# Antibody substitutions at the surface of a DUF4878 protein

The target is a DUF4878 domain-containing protein from Bacteroidota, possibly just one domain of it: MKKLNLYPYCAAVLVFIFLSCDSESTIDNATSFDSKISDFSDEPATKHVNFNHPVKVVESVFEAARTYNLEILNNLCDPFGENNDASRKICELSDDEIDIFVHEFSEGMILDNVMIKGDTARVPIRYGINGDKESIITLIKREKKWFILNF

The starting binder is an antibody Fv: VH: QVQLVESGPALVKPTQTLTLTCSFSGFPLNHEYIAVSWIRQPPGKALEWLALIDYDDDKDYSSSLKTRLTISKDTSKSQVVLTMTNMDPVDTATYYCARVLVGRSPNSARLNLWGRGTLVTVSS VL: QPVLTQPPSASGTPGQRVTISCSGSSSNIGSYAVSWYQQVPGTAPKLLIYGNNKRRSGVPDRFSGSKSATSASLAISGLQSEDEADYYCAAIDSLDTYATVFGGGTKLTVL

Co-folded model of the target and the binder:
Amino acid sequence: MKKLNLYPYCAAVLVFIFLSCDSESTIDNATSFDSKISDFSDEPATKHVNFNHPVKVVESVFEAARTYNLEILNNLCDPFGENNDASRKICELSDDEIDIFVHEFSEGMILDNVMIKGDTARVPIRYGINGDKESIITLIKREKKWFILNF
Amino acid sequence: QVQLVESGPALVKPTQTLTLTCSFSGFPLNHEYIAVSWIRQPPGKALEWLALIDYDDDKDYSSSLKTRLTISKDTSKSQVVLTMTNMDPVDTATYYCARVLVGRSPNSARLNLWGRGTLVTVSS
Amino acid sequence: QPVLTQPPSASGTPGQRVTISCSGSSSNIGSYAVSWYQQVPGTAPKLLIYGNNKRRSGVPDRFSGSKSATSASLAISGLQSEDEADYYCAAIDSLDTYATVFGGGTKLTVL
């Protein structure tokens, strides 16, 4: 039988703050083939996200859409909450907005002319159901990590 | 449009096998955070969870009914099928299919999209 | 008997606050997030609250959810006549092969 504690206490407390939990330091007690709901491991939802580069954060938005891994989206956004209202369509999805988000962002792509200036970045994207929309995602650097600020 | 629609017989005789089909549209069932579940509700009574099938064809069944239930999917037709054997008049209920969204921080499941339900009457 | 226990009924007058409890155990509410469903008679249930306390879009902020230990609570402030419905809590239960379990439901009457 798998262990009942599926979520490490250090990750469950504050996703934005930190994480010092090293996934390699834990013995993986969730071995196995009973993988779906019972395989909620002690990993934070954002462990696989590369916050060190604004392009990688934006790519994580598209990957979340492709996989319906939607619970990471808020954690990609500014931990100080200085996001504009339009960014809520990525950062704070309601349940009735999920399918629109998935259809619009699953095939999203980053365009040329990414601009990084100090602690801000502008990442041009193409998105939409038929690739028919363009926008610029603005990111902010907080303590060496990049977060979505504006959409 | 994103929806689920239940279909199947409105009337079943005791001892017969019930087969219900959930036809879904607007989303695929091939993502690890999505599953489809069946729930029933006898007239005037509480919701009762029956079964779940996920993207990887893993299945879960109500412990009290699992010897009578089989759930399967056909992704090429966007359908999930529930079979329930040896029907009895106490199985008269509205049967719902629903999309389940799975959370992992914390571990959770929520039924965020429901079909309208189909009433199945079990009577001789 | 249902794994999650709810009062079978609740009532209030318009403008009042009503609380609906959901009592479980360490294998369900104690370990996993609670969701709440509203069912108007003659219609399918719909998701109201998830993740213990998160409202689905379009749900008025007078609905709130909370959890403490192995119990959860749905509160409705500023009660209105359209709130008359059946309310169900639900959670994963690890002792039932990680199946979703529902409470027995609470019929809310607005007087």
């Amino acid at each position: 039988m798998k262990k009942l504690n599926l979520y490490p206490y250090c990750a469950a407390v504050l996703v934005f703050i930190f994480l010092s939990c090293d996934s390699e330091s834990t013995i993986d007690n969730a071995t196995s083939f009973d993988s779906k709901i019972s395989d909620f491991s002690d990993e934070p939802a954002t462990k696989h996200v590369n916050f060190n580069h604004p392009v990688k954060v934006v790519e994580s938005v598209f990957e979340a859409a492709r996989t319906y891994n939607l619970e990471i989206l808020n954690n990609l956004c500014d931990p100080f909450g200085e996001n504009n209202d339009a960014s809520r369509k990525i950062c704070e999805l309601s349940d009735d907005e999920i399918d629109i988000f998935v259809h619009e962002f699953s095939e999203g792509m980053i365009l040329d002319n990414v601009m990084i200036k100090g602690d801000t970045a502008r990442v041009p994207i193409r998105y939409g159901i038929n690739g028919d929309k363009e926008s610029i995602i603005t990111l902010i650097k907080r303590e060496k990590k990049w977060f979505i600020l504006n959409f | 449009q994103v929806q689920l629609v239940e279909s199947g017989p409105a009337l079943v005789k005791p001892t017969q096998t019930l087969t219900l089909t959930c036809s879904f549209s607007g989303f695929p069932l091939n993502h690890e955070y999505i599953a489809v579940s069946w729930i029933r509700q006898p007239p005037g009574k509480a919701l009762e969870w029956l079964a779940l099938i996920d993207y990887d064809d893993d299945k879960d069944y109500s412990s009290s009914l699992k010897t009578r239930l089989t759930i399967s999917k056909d992704t090429s037709k966007s359908q999930v099928v529930l079979t329930m054997t040896n029907m009895d008049p106490v199985d008269t209920a509205t049967y719902y299919c629903a999309r389940v969204l799975v959370g992992r921080s914390p571990n959770s499941a929520r039924l965020n999209l429901w079909g309208r339900g189909t009433l199945v009457t079990v009577s001789s | 008997q249902p794994v999650l226990t709810q009062p079978p009924s609740a009532s209030g007058t318009p403008g009042q606050r009503v609380t609906i409890s959901c009592s479980g155990s360490s294998s369900n509410i104690g370990s996993y997030a609670v969701s709440w469903y509203q069912q108007v008679p003659g219609t399918a249930p719909k998701l109201l609250i998830y993740g213990n306390n998160k409202r689905r879009s379009g749900v008025p902020d007078r609905f709130s959810g909370s959890k403490s230990a192995t119990s959860a609570s749905l509160a409705i402030s500023g009660l209105q006549s359209e709130d008359e419905a059946d309310y169900y809590c639900a959670a994963i239960d690890s002792l039932d092969t990680y199946a979703t379990v529902f409470g027995g439901g609470t019929k809310l009457t607005v007087l």

HC and LC mark the antibody's heavy and light chains, and numbering is sequential along each chain shown. The site includes two helix-and-loop stretches of the target, Arg66 to Glu71 and the acidic Ser94 to His103. The starting antibody also reaches target Lys36, Ile37, Ser38 and Phe40.

All structures here are computer models, and effects on binding are predicted from them, not measured.

## Across the heavy-chain loops

What does HC p.Gly26Phe do in CDR-H1?

It is predicted to impair binding relative to the starting design. The glycine's backbone hydrogen-bonds to target His103, whereas the variant cannot be placed reliably. Glycine may permit a backbone shape that phenylalanine resists.

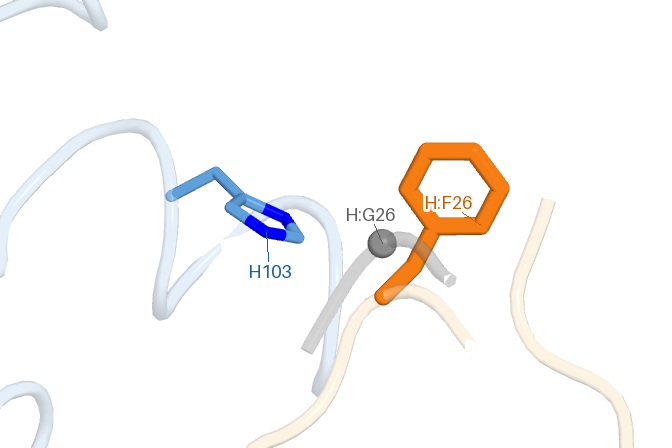
HC p.Gly26Phe is shown with the old residue in gray, the new in orange and target His103 in blue. In every panel, a dashed line is a polar contact in that particular model; only those that persist from model to model count as bonds in the text.

How do HC p.Val102Leu and HC p.Arg104Trp fare together in CDR-H3?

The pair ranks worse. Both original residues rest against target Phe40, and the arginine's backbone hydrogen-bonds to target Glu71. Bulkier side chains could crowd this patch, though their positions are uncertain.

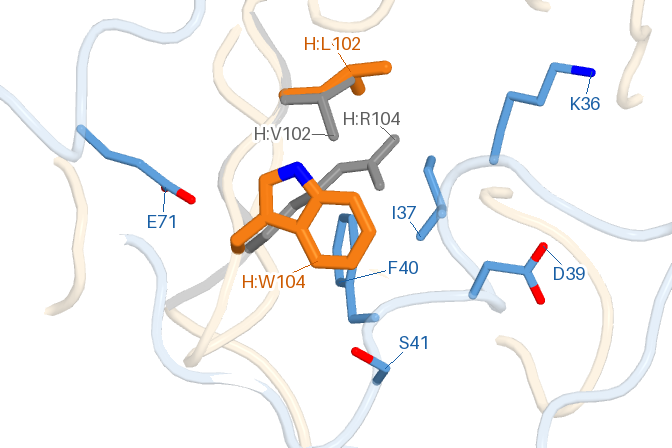
HC p.Val102Leu and HC p.Arg104Trp are overlaid on the earlier pose, with target Phe40 and Glu71.

What about HC p.Arg104Thr with LC p.Tyr32Asp in CDR-L1?

This variant is less likely to bind, by the model, and its contacts are unresolved. Threonine lacks arginine's reach toward target Phe40, while LC Tyr32 has no steady contact to lose. Both substitutions make the antibody more negative, which may suit an acidic site poorly.

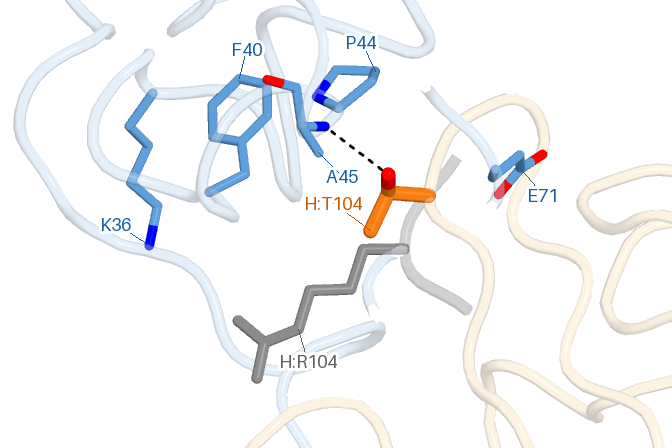
HC p.Arg104Thr appears with target Phe40 and Glu71.

What happens when HC p.Phe27Met in CDR-H1 accompanies HC p.Arg104Lys?

The combination is predicted to destabilize the complex. HC Phe27 only grazes target Tyr68 and Asp99 but may support its own loop. Lysine keeps arginine's charge without its flat guanidinium group, perhaps fitting target Phe40 less well. No dependable structure supports either explanation.

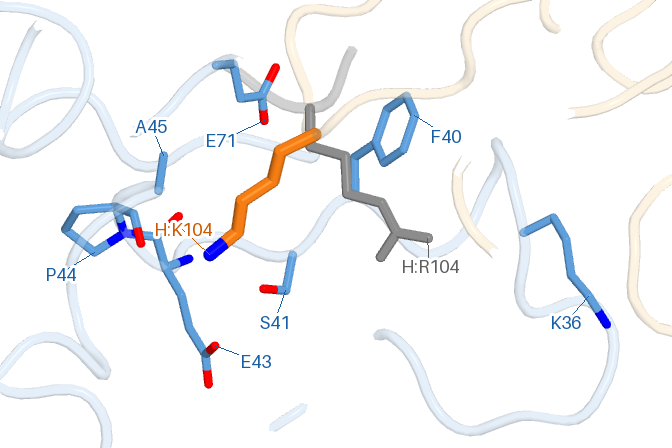
HC p.Arg104Lys is overlaid on the earlier pose, with target Phe40, Glu43 and Glu71.

How does CDR-H2 respond to HC p.Asp54Tyr?

The variant ranks worse, so the start remains the best design so far. HC Asp54, like HC Asp56 and Asp58, forms a salt bridge with target Lys36. Neutral tyrosine cannot supply that pairing, a plausible cost, although its placement is unclear.

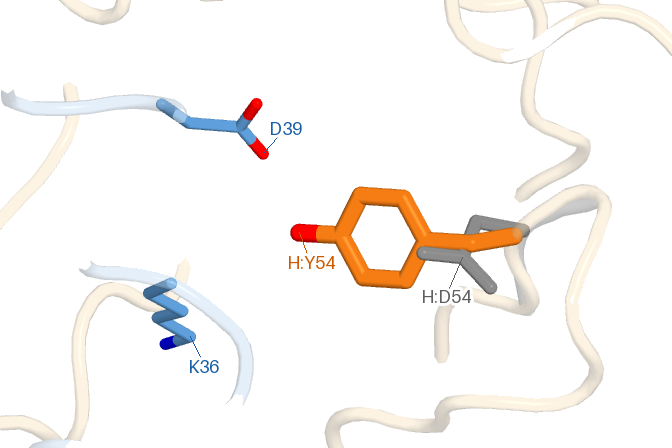
HC p.Asp54Tyr appears with target Lys36 and Asp39.

What follows from HC p.His31Val in CDR-H1?

It is predicted to improve binding and is carried forward. Valine gives up histidine's hydrogen bond to the backbone of target Arg66 but still lies against target Thr67 and Tyr68. A compact nonpolar side chain may suit their methyl group and ring.

The antibody also shifts. HC Pro28 meets target Tyr68, HC Asp54 meets target Met1, and HC Ser105 hydrogen-bonds to the backbone of target Glu43, while HC Arg104 leaves target Phe40.

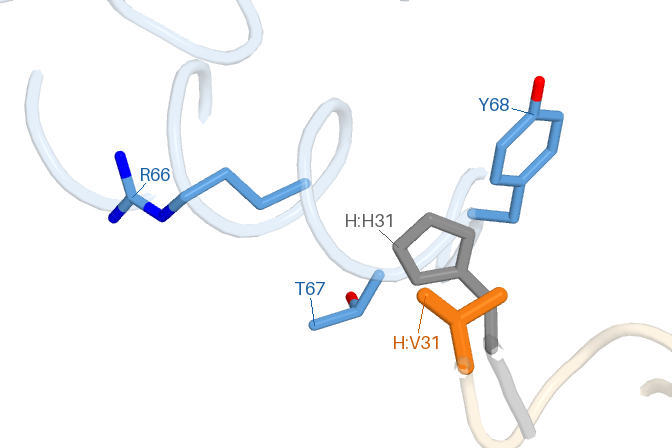
HC p.His31Val appears with target Arg66, Thr67 and Tyr68.

On this new background, what does HC p.Ala109Tyr do in CDR-H3?

Binding becomes less likely, by the model. The alanine touches target Met1, and a large ring may not fit where a methyl group does. The variant's geometry is too uncertain to confirm this.

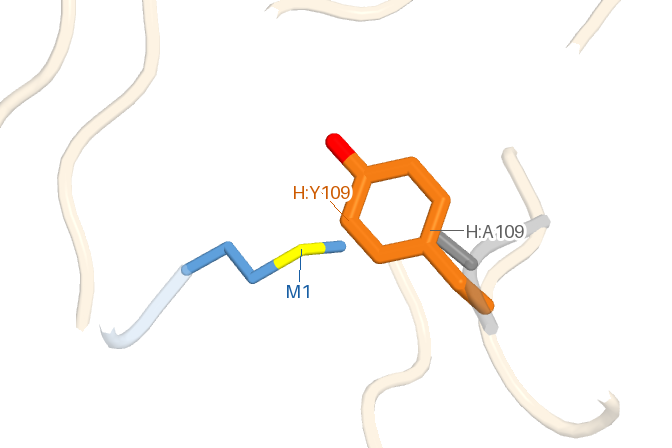
HC p.Ala109Tyr is overlaid on the earlier pose, with target Met1.

And HC p.Ser108Met with HC p.Asn112Tyr, in the same loop?

They rank far worse, with no trustworthy arrangement of the complex. HC Ser108 has no regular partner, but HC Asn112 hydrogen-bonds to target Asp95. Replacing that small amide with a ring may disrupt the bond, though methionine could also contribute.

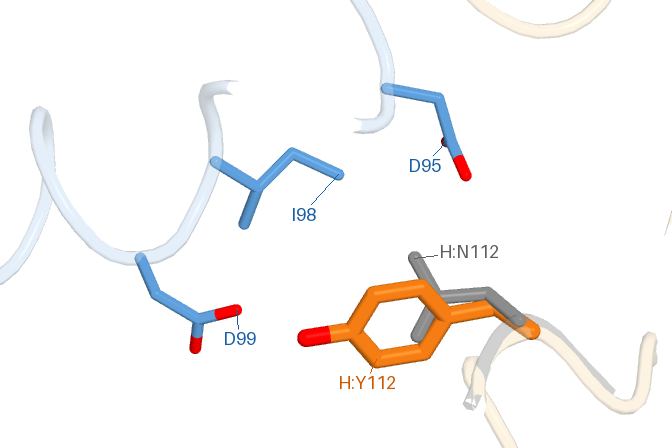
HC p.Asn112Tyr is overlaid on the earlier pose, with target Asp95, Ile98 and Asp99.

What is the effect of HC p.Ile34Arg in CDR-H1?

It is predicted to destabilize the complex greatly. Isoleucine presents a hydrophobic surface to target Tyr68. Arginine's contacts cannot be assigned, but burying a long, charged side chain there would probably be costly.

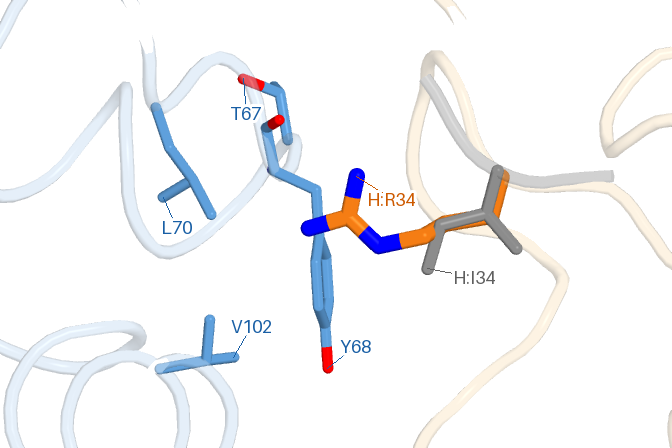
HC p.Ile34Arg is overlaid on the earlier pose, with target Tyr68 and Leu70.

## The combined heavy- and light-chain surface

How does HC p.Val31Ile fare with LC p.Arg56Ser in CDR-L2?

Together they are predicted to impair binding. LC Arg56 lies against target Asp95 and forms a salt bridge that serine cannot make. Isoleucine also adds bulk beside target Thr67 and Tyr68. Either could matter, and the new interface remains undefined.

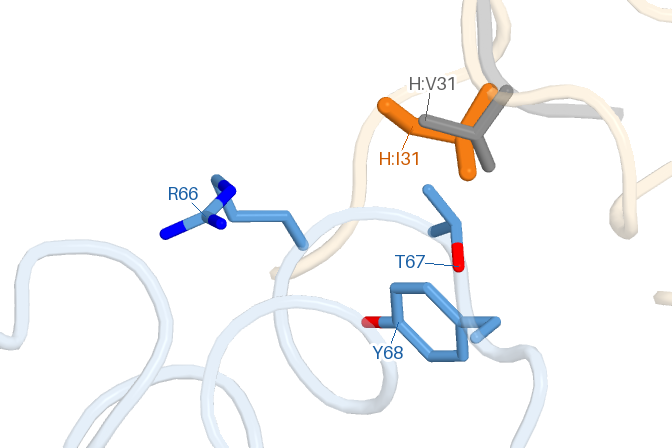
HC p.Val31Ile is overlaid on the earlier pose, with target Arg66, Thr67 and Tyr68.

What comes of HC p.Asn107Arg in CDR-H3 plus LC p.Tyr98Leu in CDR-L3?

The variant ranks about the same and is not kept. HC Asn107 touches target Leu4, and LC Tyr98 touches target Lys3 and Leu4, but neither replacement holds a steady contact. As the antibody moves, HC Asp54 leaves target Met1, HC Arg110 settles against target Asp95, and the LC Ser57 backbone hydrogen-bonds to target Ser94. These gains may offset the losses, or the lost contacts may matter little.

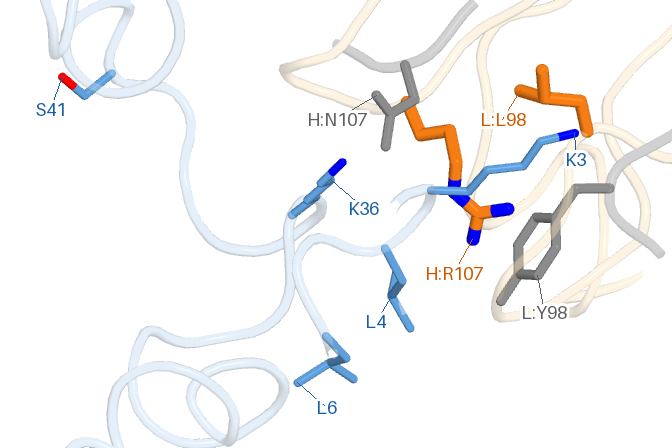
HC p.Asn107Arg and LC p.Tyr98Leu appear with target Lys3, Leu4 and Lys36.

Where does HC p.Asp60His in CDR-H2 lead when paired with HC p.Arg104Lys?

This pair is far less likely to bind, by the model, and yields no reliable structure. HC Asp60 only brushes target Met1 and Lys3. HC Arg104 bonds to target Glu71 through its backbone, as lysine also could. The contacts do not explain so large a drop.

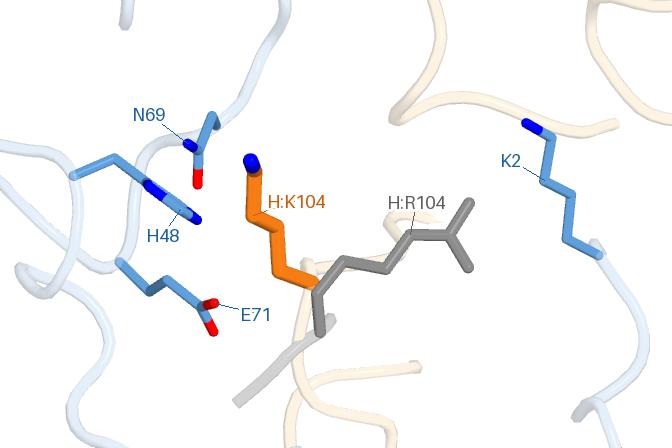
HC p.Arg104Lys is overlaid on the earlier pose, with target Asn69 and Glu71.

What do LC p.Ser57Gly in CDR-L2 and LC p.Thr97Pro in CDR-L3 do?

They are predicted to stabilize the complex greatly, and both enter the best design so far. LC Ser57 only skims target Ser94 and Asp96, whereas glycine makes a backbone hydrogen bond to target Ser94. Proline loses threonine's faint contact with target Lys3. In the shifted pose, HC Asp54 leaves target Met1 and LC Tyr98 leaves target Lys3.

Glycine may let its loop approach more closely, and proline may stiffen CDR-L3, but their contributions cannot be separated.

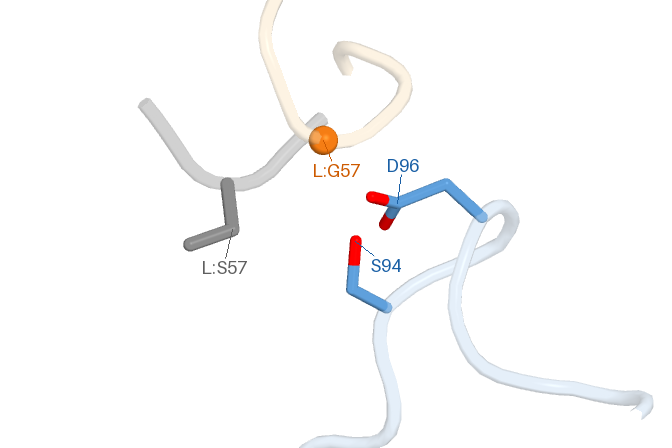
LC p.Ser57Gly appears with target Ser94 and Asp96.

## Within CDR-H3

What does HC p.Arg104Gly do on its own?

It ranks far worse. In the best design so far, the arginine again touches target Phe40 and keeps its backbone bond to target Glu71. Glycine removes the side chain and may loosen the loop, although the resulting pose is uncertain.

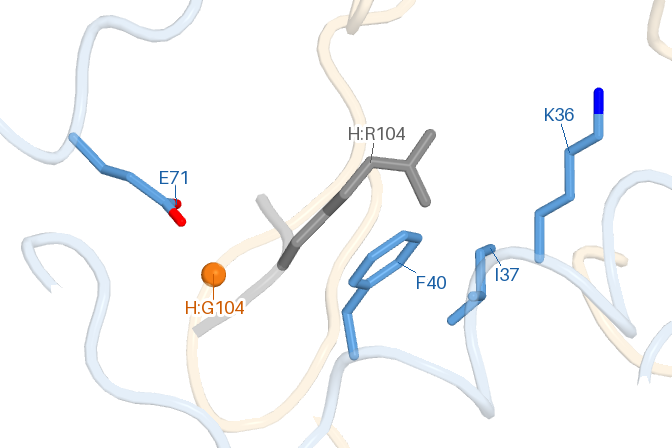
HC p.Arg104Gly appears with target Phe40 and Glu71.

How do HC p.Leu101Tyr and HC p.Asn107Lys compare with the best design so far?

They are predicted to improve binding, and both are kept. Leucine makes only glancing contact with target Tyr68, Asp95 and Ile98. Tyrosine nestles against target Tyr68 and Leu70 and hydrogen-bonds to their backbones.

HC Asn107 by now touches target Ile37 and Ser41 and hydrogen-bonds to the former's backbone, while lysine finds no lasting partner. The antibody shifts, bringing HC Arg110 and Asn112 against target Asp95. Tyrosine's ring and hydroxyl offer a plausible explanation, but neither substitution is tested alone.

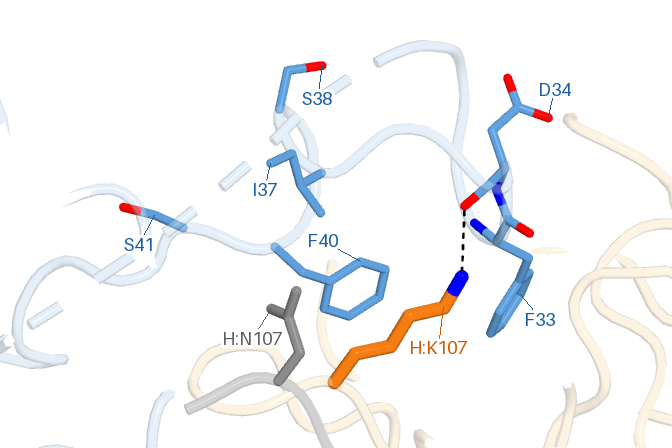
HC p.Asn107Lys appears with target Ile37, Phe40 and Ser41.

## The whole interface

The overall best design combines HC p.His31Val, p.Leu101Tyr and p.Asn107Lys with LC p.Ser57Gly and p.Thr97Pro. It ranks far better than the start, and its interface is predicted with confidence.

Its sequence is: VH: QVQLVESGPALVKPTQTLTLTCSFSGFPLNVEYIAVSWIRQPPGKALEWLALIDYDDDKDYSSSLKTRLTISKDTSKSQVVLTMTNMDPVDTATYYCARVYVGRSPKSARLNLWGRGTLVTVSS VL: QPVLTQPPSASGTPGQRVTISCSGSSSNIGSYAVSWYQQVPGTAPKLLIYGNNKRRGGVPDRFSGSKSATSASLAISGLQSEDEADYYCAAIDSLDPYATVFGGGTKLTVL

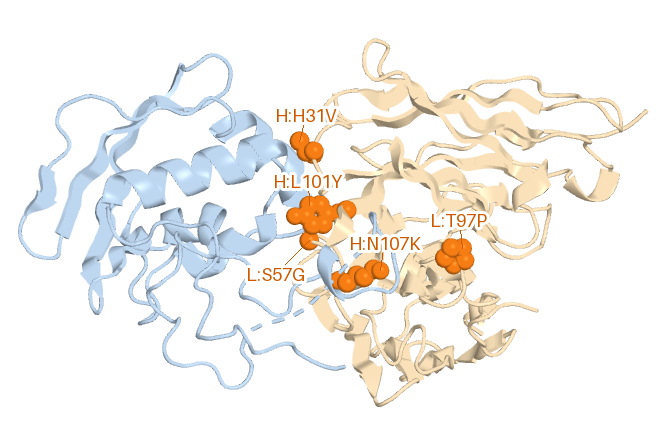
The final complex shows the target in pale blue, the binder in pale orange and side chains that differ from the start as orange spheres.

Around target Tyr68, the predictions favor nonpolar packing from HC Pro28, Val31 and Ile34. They also favor a design with rings that both pack and hydrogen-bond there, HC Tyr33 and Tyr101.

At the acidic stretch, they favor positive charges and hydrogen-bond donors: HC Arg99 for target Asp99, and HC Arg110, HC Asn112 and LC Arg56 for target Asp95, whose backbone also bonds to framework LC Tyr50. Antibody backbone bonds complete the site, from HC Gly26 to target His103, HC Arg104 and Ser105 to target Glu71, and LC Gly57 to target Ser94 and Asp96.

The predictions argue against large rings at HC positions 26, 54 and 109, and against arginine at HC position 34. They also favor keeping HC Arg104: every variant replacing it ranks worse, even with lysine, although only glycine is tested alone.